A minibinder for the UPF0386 protein GCM10011316_33720

The target is GCM10011316_33720, a UPF0386 family protein from Stappiaceae, and the sequence used may be a single domain of it.

Target sequence: MRKAAVNRLFARIRTVFPMDISKAEQRVLHLLAQGGRIRVEKDDRGQIERIETITRDGWYWSGCDLPLFKKLKRRRFISSRNSGPYLITPLGLRRVRSQLDNR

The binder is a 90-residue miniprotein, starting from this sequence: PENGEPLTPEELAEDRVLFAKTVAGIREIAEQFRELLRDEGLQGTPEAVEIAQGVMAQIRAYIEEEFAANRELRERALATMESEILAVLQ

A model of the two together, with the target as the first chain:
Amino acid sequence: MRKAAVNRLFARIRTVFPMDISKAEQRVLHLLAQGGRIRVEKDDRGQIERIETITRDGWYWSGCDLPLFKKLKRRRFISSRNSGPYLITPLGLRRVRSQLDNR
Amino acid sequence: PENGEPLTPEELAEDRVLFAKTVAGIREIAEQFRELLRDEGLQGTPEAVEIAQGVMAQIRAYIEEEFAANRELRERALATMESEILAVLQ
């Protein structure tokens, strides 16, 4: 069996279809899974220009910048209801649980 | 269940772009898989089937996550992936 050739194929798959989330993304998702939330401020054109990440207990947390927030939103790990704060989704919860191996 | 607010027109447009990129990626991987089977002399072997199953499992995991909020595109991407990868074995 040509192990090297198979390894190269799967390495390409990981590049084309990346599944890893960064440590920064994991920290944000974990905070949200514990009951945190992300509030957004929009500019005059309705674009999200600033965010605030808030712990379950109401403390501001500085580990989520706007690019990271947008990535989580695009991946559907977070969402908003009724123009409220962004909360973790079932998909986000599954992703955090899978990465941390909480069992 | 729903992930909160319905997808916006912008988010739906982003999903369609992601779908097109996903299909293109599937086709690239299928071609590289075909080349691997040819170069390693694995065409028609049980090992080729095992590799195909691994390839599909990894791409399936990506599709399930990236299209979790869009059932229509998720199902279409999975069907395309299975069709393209299984075609390599034929």
């Amino acid at each position: 069996m040509r192990k090297a050739a198979v390894n190269r194929l799967f390495a390409r798959i990981r590049t084309v279809f990346p599944m890893d989330i960064s440590k920064a993304e994991q920290r944000v998702l974990h905070l949200l899974a514990q009951g945190g939330r992300i509030r957004v401020e929009k500019d005059d054109r309705g674009q999200i220009e600033r965010i605030e990440t808030i712990t379950r207990d109401g403390w501001y947390w500085s580990g989520c910048d706007l690019p990271l927030f947008k990535k989580l939103k695009r991946r559907r790990f977070i969402s908003s209801r009724n123009s409220g704060p962004y909360l973790i989704t079932p998909l986000g919860l599954r992703r955090v649980r899978s990465q941390l191996d909480n069992r | 269940p729903e992930n909160g607010e319905p997808l916006t027109p912008e988010e739906l447009a982003e999903d369609r772009v992601l779908f097109a990129k996903t299909v293109a990626g599937i086709r690239e991987i299928a071609e590289q898989f075909r080349e691997l089977l040819r170069d390693e002399g694995l065409q028609g072997t049980p090992e080729a089937v095992e590799i195909a199953q691994g390839v599909m499992a990894q791409i399936r995991a990506y599709i399930e996550e990236e299209f979790a909020a869009n059932r229509e595109l998720r199902e279409r991407a999975l069907a395309t992936m299975e069709s393209e990868i299984l075609a390599v074995l034929q």

The site spans the target's N-terminal helix, with hydrophobic residues such as Leu9, Phe10 and Ile13, the loop from Phe17 to Met19, and a basic stretch from Lys70 to Arg76. The binder meets it with its first two helices and nearby loops. All structures and outcomes here are computational predictions, untested by experiment. Each mutant is made from, and compared with, the best design so far, called the template. Substitutions are always in the binder.

The first mutant combines Pro9Ala, Glu10Asp and Ala69Ser, and predicted affinity increases. Ala69 only rested against the target's Arg76, whereas serine, with its added hydroxyl, hydrogen-bonds to Arg76 and to the backbone of Lys73 and Arg74. The backbone of Asp10 bonds to the target's Gln47, which Glu10 only grazed and Ala9 now brushes. The binder's Glu66 also gains a salt bridge to the target's Arg74. These polar contacts plausibly explain the gain, though no substitution can be credited alone. All three enter the template.

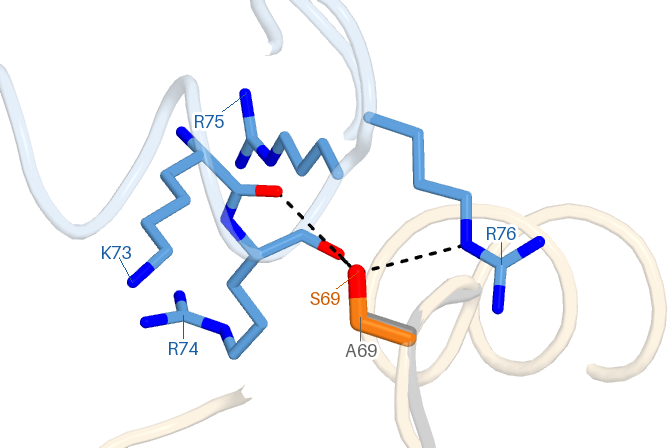
Ala69Ser beside target Lys73, Arg74, Arg75 and Arg76, with the old binder laid onto the new pose; in close-ups the old side chain is gray, the new one orange and target residues blue. These views use one predicted model apiece and draw its polar contacts as dashes; a bond that most other predictions lack is treated as absent in the text.

Glu2Lys with Glu28Asp gives a predicted loss. Glu2 formed a salt bridge with the target's Arg76, and lysine, which shares the arginine's charge, finds no lasting partner. Asp28 preserves the bridge to the target's Arg12, so position 2 is the more visible liability.

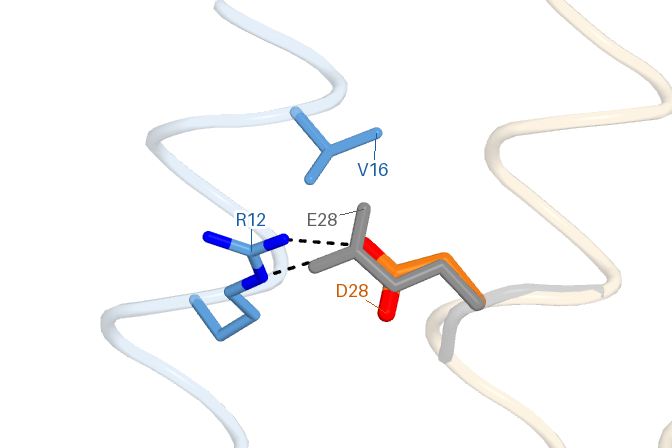
Glu28Asp with target Arg12 and Val16.

With Glu11Lys, Ile26Glu and Leu42Ile, predicted affinity decreases. Glu11 lay against the target's Lys70 and Lys73 and paired with the charge of Lys73. Lysine gives this up and only skims Arg74, as might be expected of a positive side chain on a positive surface. Positions 26 and 42 keep much the same contacts, but the pose shifts, and the binder's Glu5 and Thr8 lose their links to the target's Lys42 and Gln47.

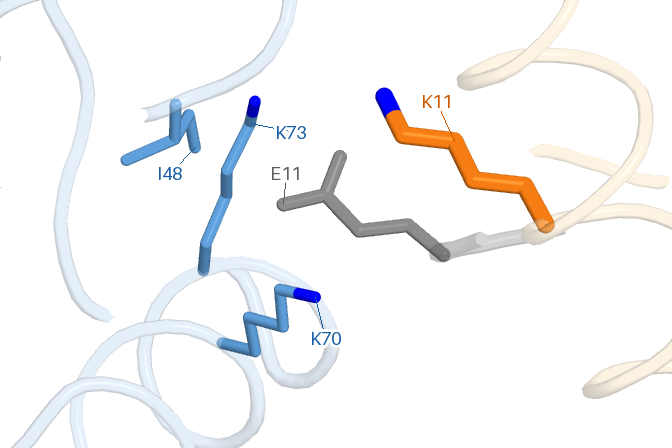
Glu11Lys with target Ile48, Lys70 and Lys73.

Glu28Ala and Ala68Ser together lower predicted affinity. Alanine at 28 cannot form the salt bridge to the target's Arg12. Ala68 sat against the target's Arg75 and Arg76, with a backbone hydrogen bond to the latter, and serine holds that loop only loosely. Either change could account for the result.

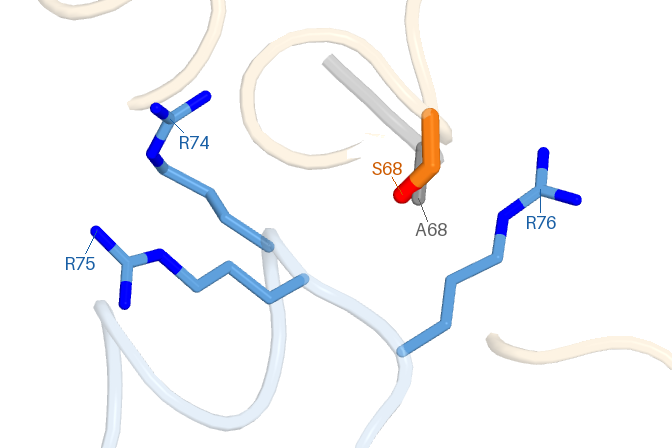
Ala68Ser with target Arg74, Arg75 and Arg76.

The mutant carrying Glu5Tyr and Asp10Val shows a predicted loss. Glu5 made a salt bridge to the target's Lys42, hydrogen-bonded to Ser83 and lay against Tyr86; the bulky, uncharged tyrosine keeps none of this. Val10 loses the backbone bond to the target's Gln47. Both changes remove an acid that faces a basic region, which probably loosens the binder's N-terminal segment.

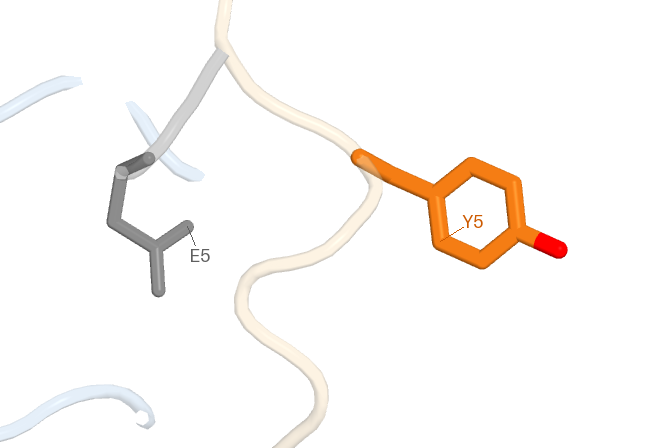
Glu5Tyr, with the old binder laid onto the new pose and no target residue near enough to draw.

Predicted affinity falls with Glu2Asp and Glu11Val. Aspartate keeps the charge at position 2 but loses the target's Arg76, perhaps for lack of reach. Valine has no charge to offer the target's Lys73 and hardly meets it. The binder's Thr8 and Asp10 also release the target's Gln47.

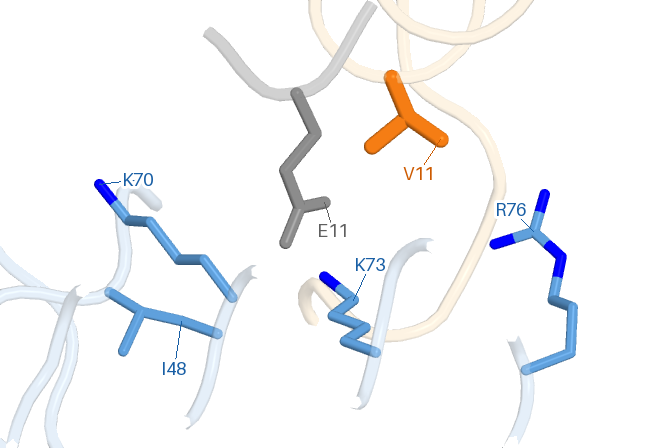
Glu11Val with target Ile48, Lys70, Lys73 and Arg76.

Pairing Glu2Asp with Ala68Glu brings a predicted loss. Asp2 again misses the target's Arg76 and only brushes Arg81. Glu68 still lies against Arg76, but gives up alanine's backbone bond and its contact with Arg75, and forms no salt bridge in return. The hydrogen bonds to the target's Gln47 go as well. Having arginines nearby does not guarantee an added acid a partner.

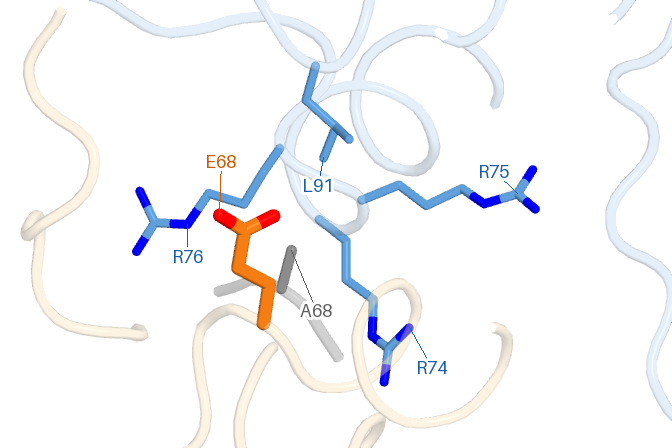
Ala68Glu with target Arg74, Arg75, Arg76 and Leu91.

Glu5Asp with Val55Leu yields a predicted gain. The shorter acid keeps the salt bridge to the target's Lys42, adds one to Lys73, and trades the hydrogen bonds with Ser83 for one with Tyr86. On the second helix, leucine covers the target's Leu9 as well as the Phe10 and Ile13 that valine reached, and the binder's Gln58 and Ile59 make new contact with that patch. Better charge pairing and fuller hydrophobic packing may both contribute. The template takes both substitutions.

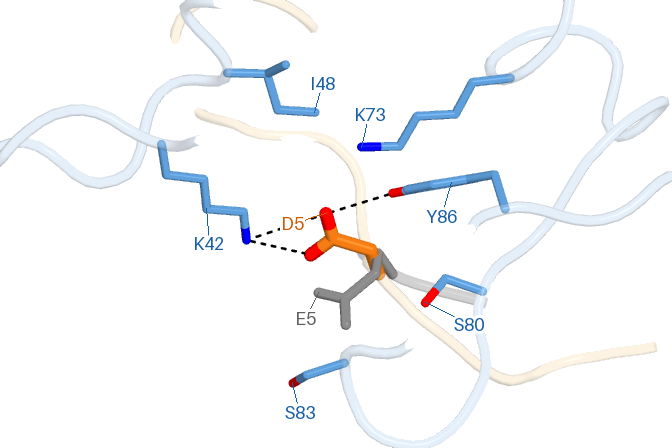
Glu5Asp with target Lys42, Ile48, Lys73, Ser80, Ser83 and Tyr86.

Glu11Lys, Leu36Phe and Ile51Arg produce a large predicted loss. The complex has no reliable modelled arrangement, so only the old contacts can be read. Glu11 paired with the target's Lys73, Leu36 fitted against Ala5, Val6 and Leu9, and Ile51 against Phe10. Charge reversal, a bulkier ring and a charge on a hydrophobic patch are all possible causes.

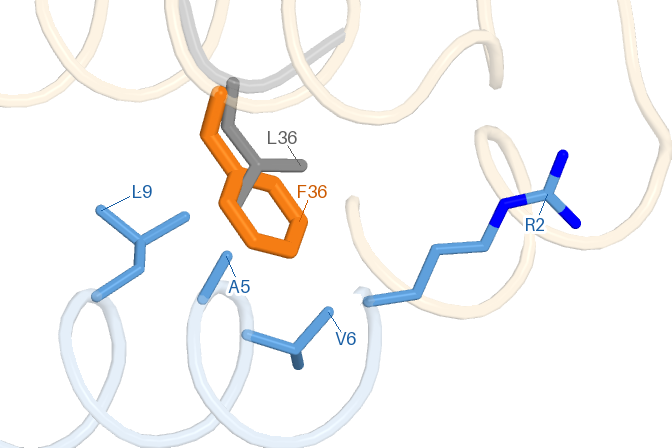
Leu36Phe with target Arg2, Ala5, Val6 and Leu9, the mutant laid onto the template's pose.

With Glu11Asp and Glu65Arg, predicted affinity decreases sharply. Asp11 loses the salt bridge to the target's Lys73, suggesting that length matters here as well as charge. Glu65 paired with the target's Arg95. Arginine in its place hydrogen-bonds to the backbone of Pro18 and Met19, but sits close to Arg75 and Arg95, where repulsion may outweigh those bonds. The binder's Asp5 also parts from the target's Lys73.

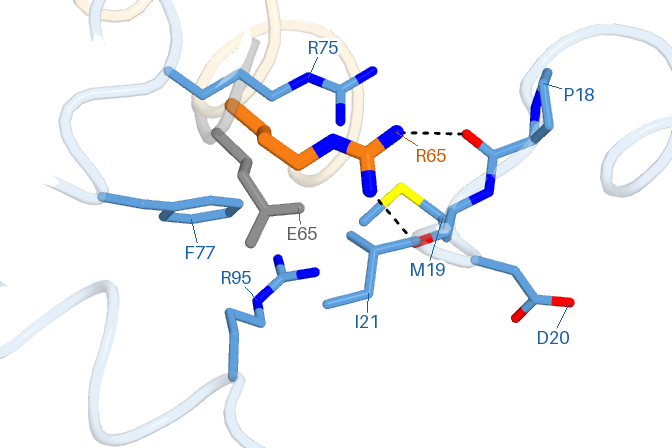
Glu65Arg with target Pro18, Met19, Asp20, Ile21, Arg75, Phe77 and Arg95.

Ile29Val with Leu55Phe leaves predicted affinity about the same, and the template stands. Valine keeps the target's Ile13 but no longer reaches Arg12, while phenylalanine covers the same Leu9, Phe10 and Ile13 as leucine. The patch seems to accept an aromatic ring, although small opposing effects could be cancelling.

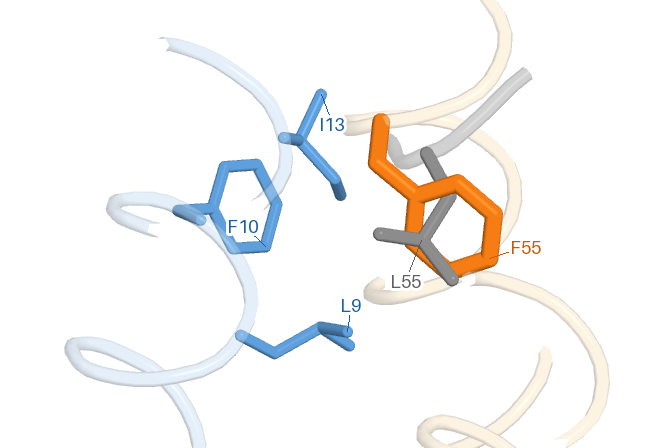
Leu55Phe with target Leu9, Phe10 and Ile13.

A large predicted loss follows Glu28Asp and Ala61Glu. Asp28 retains the salt bridge to the target's Arg12, and Glu61 presses on Met19, which alanine only grazed. Farther off, the binder's Asp5 loses its bridge to the target's Lys73, and Glu11 its packing on Lys70 and Lys73. A carboxylate may suit the methionine poorly, but the local contacts do not explain so large a drop.

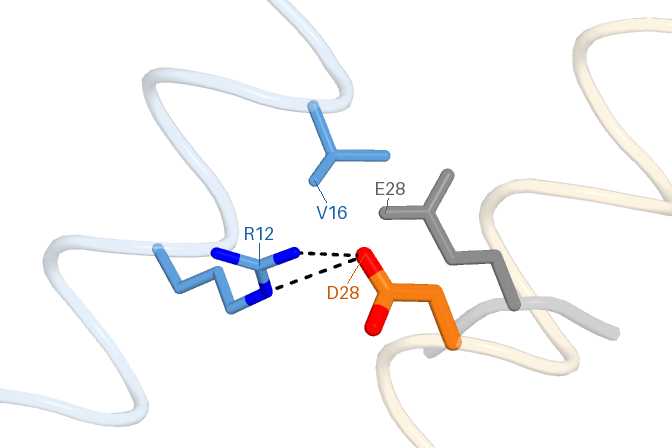
Glu28Asp with target Arg12 and Val16.

Pro6Glu and Leu18Ile reduce predicted affinity. Position 6 keeps its backbone bond to the target's Lys73, but neighbouring Asp5 loses its salt bridge to that lysine and its hydrogen bond to Tyr86. Proline's rigidity may help hold the loop in place. Isoleucine at 18, branched closer to the backbone, largely loses leucine's contact with the target's Arg74.

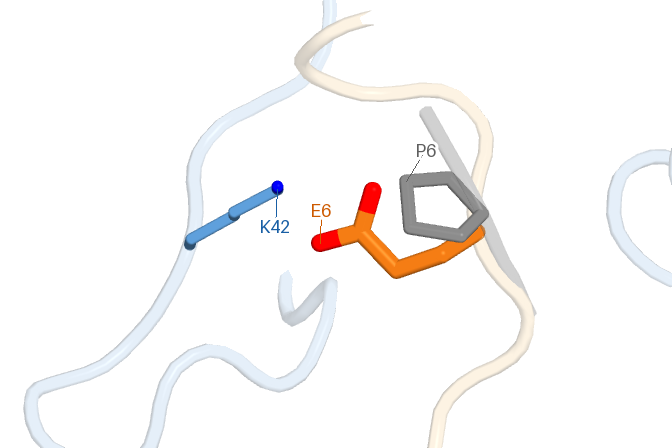
Pro6Glu with target Lys42.

Predicted affinity drops steeply with Glu14Ile and Phe33Met. Glu14 formed a salt bridge with the target's Lys70, and isoleucine leans on Arg74 instead. Methionine at 33 scarcely reaches the target's Leu9, where the phenyl ring packed. Both the charged and the hydrophobic parts of the interface thus give something up, and the binder's Asp5, Thr8 and Asp10 lose polar contacts too.

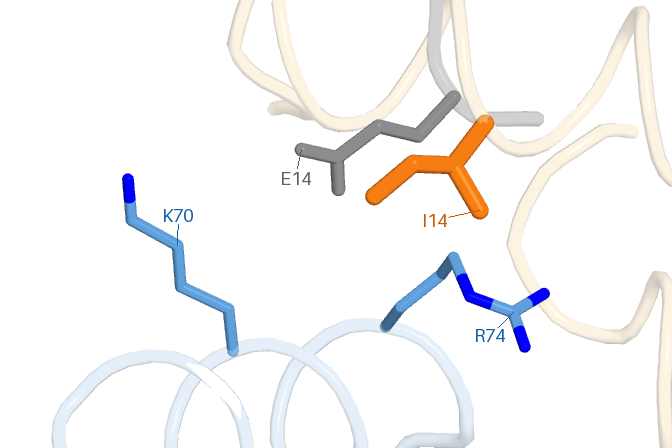
Glu14Ile with target Lys70 and Arg74.

Glu14Tyr with Gly41Trp also gives a large predicted loss. Tyrosine likewise trades the bridge to the target's Lys70 for packing on Arg74, and the binder's Asp5 and Asp10 again let go of the target's Lys73 and Gln47. The repeated pattern suggests that position 14 needs its acid. Position 41 has no stable contact before or after, though replacing a loop glycine could strain the binder itself.

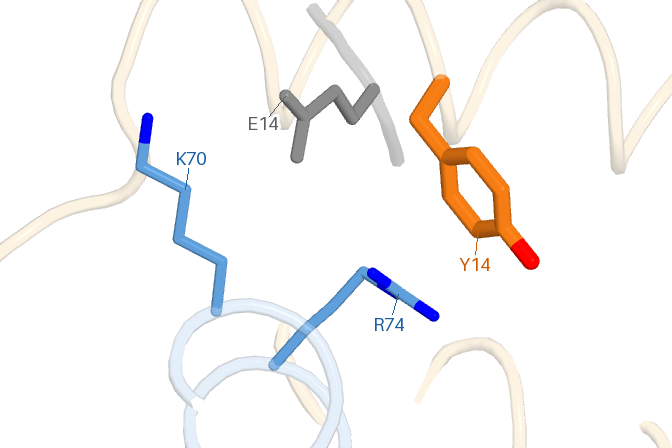
Glu14Tyr with target Lys70 and Arg74.

Asn3Glu, Gly4Glu and Leu55Ile make no clear difference to predicted affinity, so the template is kept. Glu3 loses asparagine's contact with the target's Arg81, while Glu4 gains a salt bridge to it. Ile55 meets the same target residues as leucine: Leu9, Phe10 and Ile13. An extra salt bridge on a probably mobile terminus need not bring a net benefit.

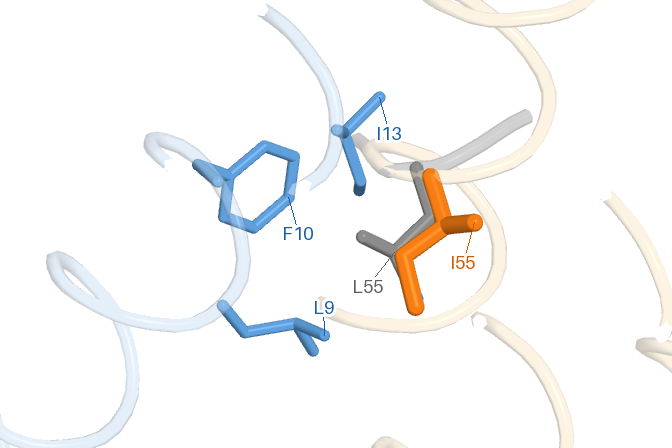
Leu55Ile with target Leu9, Phe10 and Ile13.

For Ile51Met with Glu65Trp, predicted affinity decreases. Methionine at 51 moves from the target's Phe10 to Val6. Tryptophan spreads across the target's Met19, Ile21, Arg75, Phe77 and Arg95, but cannot form the salt bridge that Glu65 made with Arg95. As with arginine at this position, wider contact does not appear to make up for the missing negative charge, though both mutants carry a second change.

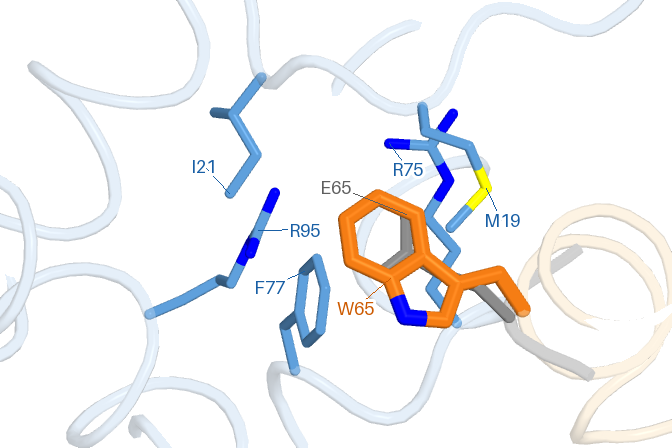
Glu65Trp with target Met19, Ile21, Arg75, Phe77 and Arg95.

Leu7Lys, Gln32Val and Tyr62Ile cause a large predicted loss. Tyr62 lay across the target's Phe17, Pro18 and Met19, and the smaller isoleucine misses Pro18. Lys7 loses leucine's light touch on the target's Lys73, while the binder's Asp5 and Pro6 lose their bonds to it, possibly because of the added positive charge. New packing by Val32 on the target's Leu9 does not compensate.

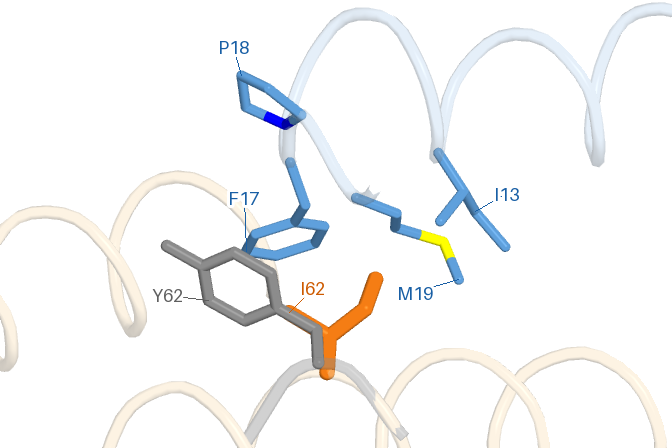
Tyr62Ile with target Ile13, Phe17, Pro18 and Met19.

Asp15Leu with Leu55Ile gives a predicted gain, and both are kept. Leu15, like aspartate, only skims the target's Arg74, and Ile55 keeps Leu9, Phe10 and Ile13. The binder's Leu7 now settles against the target's Lys73 and Arg74, although Gln58, Ile59 and Glu66 give up some contact. Leu55Ile was part of an earlier neutral mutant, which points toward Asp15Leu without isolating it. The direct contacts do not explain the gain; leucine may stabilize the first helix or help position Leu7.

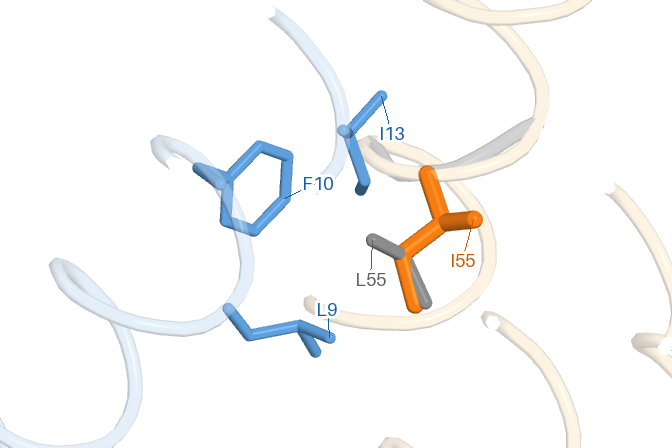
Leu55Ile with target Leu9, Phe10 and Ile13.

This mutant is the best design overall, with a large predicted gain over the start and a confidently modelled interface. It differs from the start by Glu5Asp, Pro9Ala, Glu10Asp, Asp15Leu, Val55Ile and Ala69Ser.

Final sequence: PENGDPLTADELAELRVLFAKTVAGIREIAEQFRELLRDEGLQGTPEAVEIAQGIMAQIRAYIEEEFASNRELRERALATMESEILAVLQ

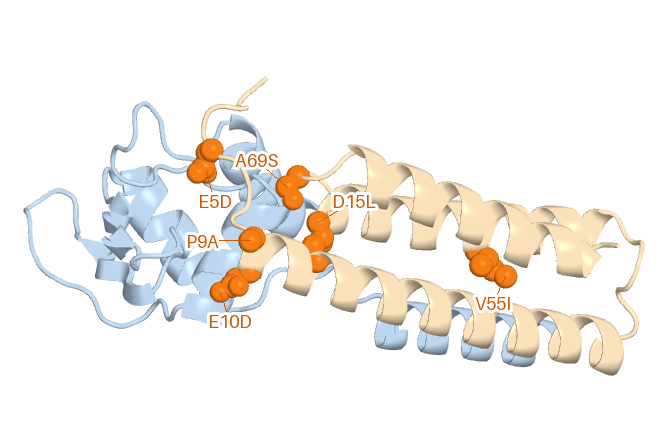
The final complex, with the target pale blue, the binder pale orange and side chains that differ from the start shown as orange spheres.

The predictions favor a binder that brings acids to this target's basic surfaces and hydrophobic side chains to its N-terminal helix and the loop after it. Because every mutant combines substitutions, the preferences at single positions are inferences. In the final design, the binder's Asp5 and Glu11 pair with the target's Lys73, Asp10 with Arg45, Glu14 with Lys70, Glu28 with Arg12, Glu47 with Arg2, Glu65 with Arg95, and Glu66 with Arg74 and Arg75. Length seems to matter, with aspartate favored at 5 and 10 and glutamate at 2, 11 and 28. The binder's residues 8 to 10 hydrogen-bond to the target's Gln47, and Ala68 and Ser69 hold the backbone and side chains around the target's Arg74 to Arg76.

The hydrophobic contact rests on the binder's Ile29, Phe33, Leu36 and Ile55 against the target's helix, and on Ile59 and Tyr62 against the loop beginning at Phe17. Position 55 appears to tolerate leucine, isoleucine or phenylalanine, while the predictions favor keeping the rings at 33 and 62, proline at 6 and leucine at 15. They argue against positive charge at binder positions 2, 7, 11, 51 and 65, against trading the acids at 5, 11, 14 or 65 for uncharged side chains, and against changes that pull the binder's N-terminal segment off the target's Gln47 and Lys73.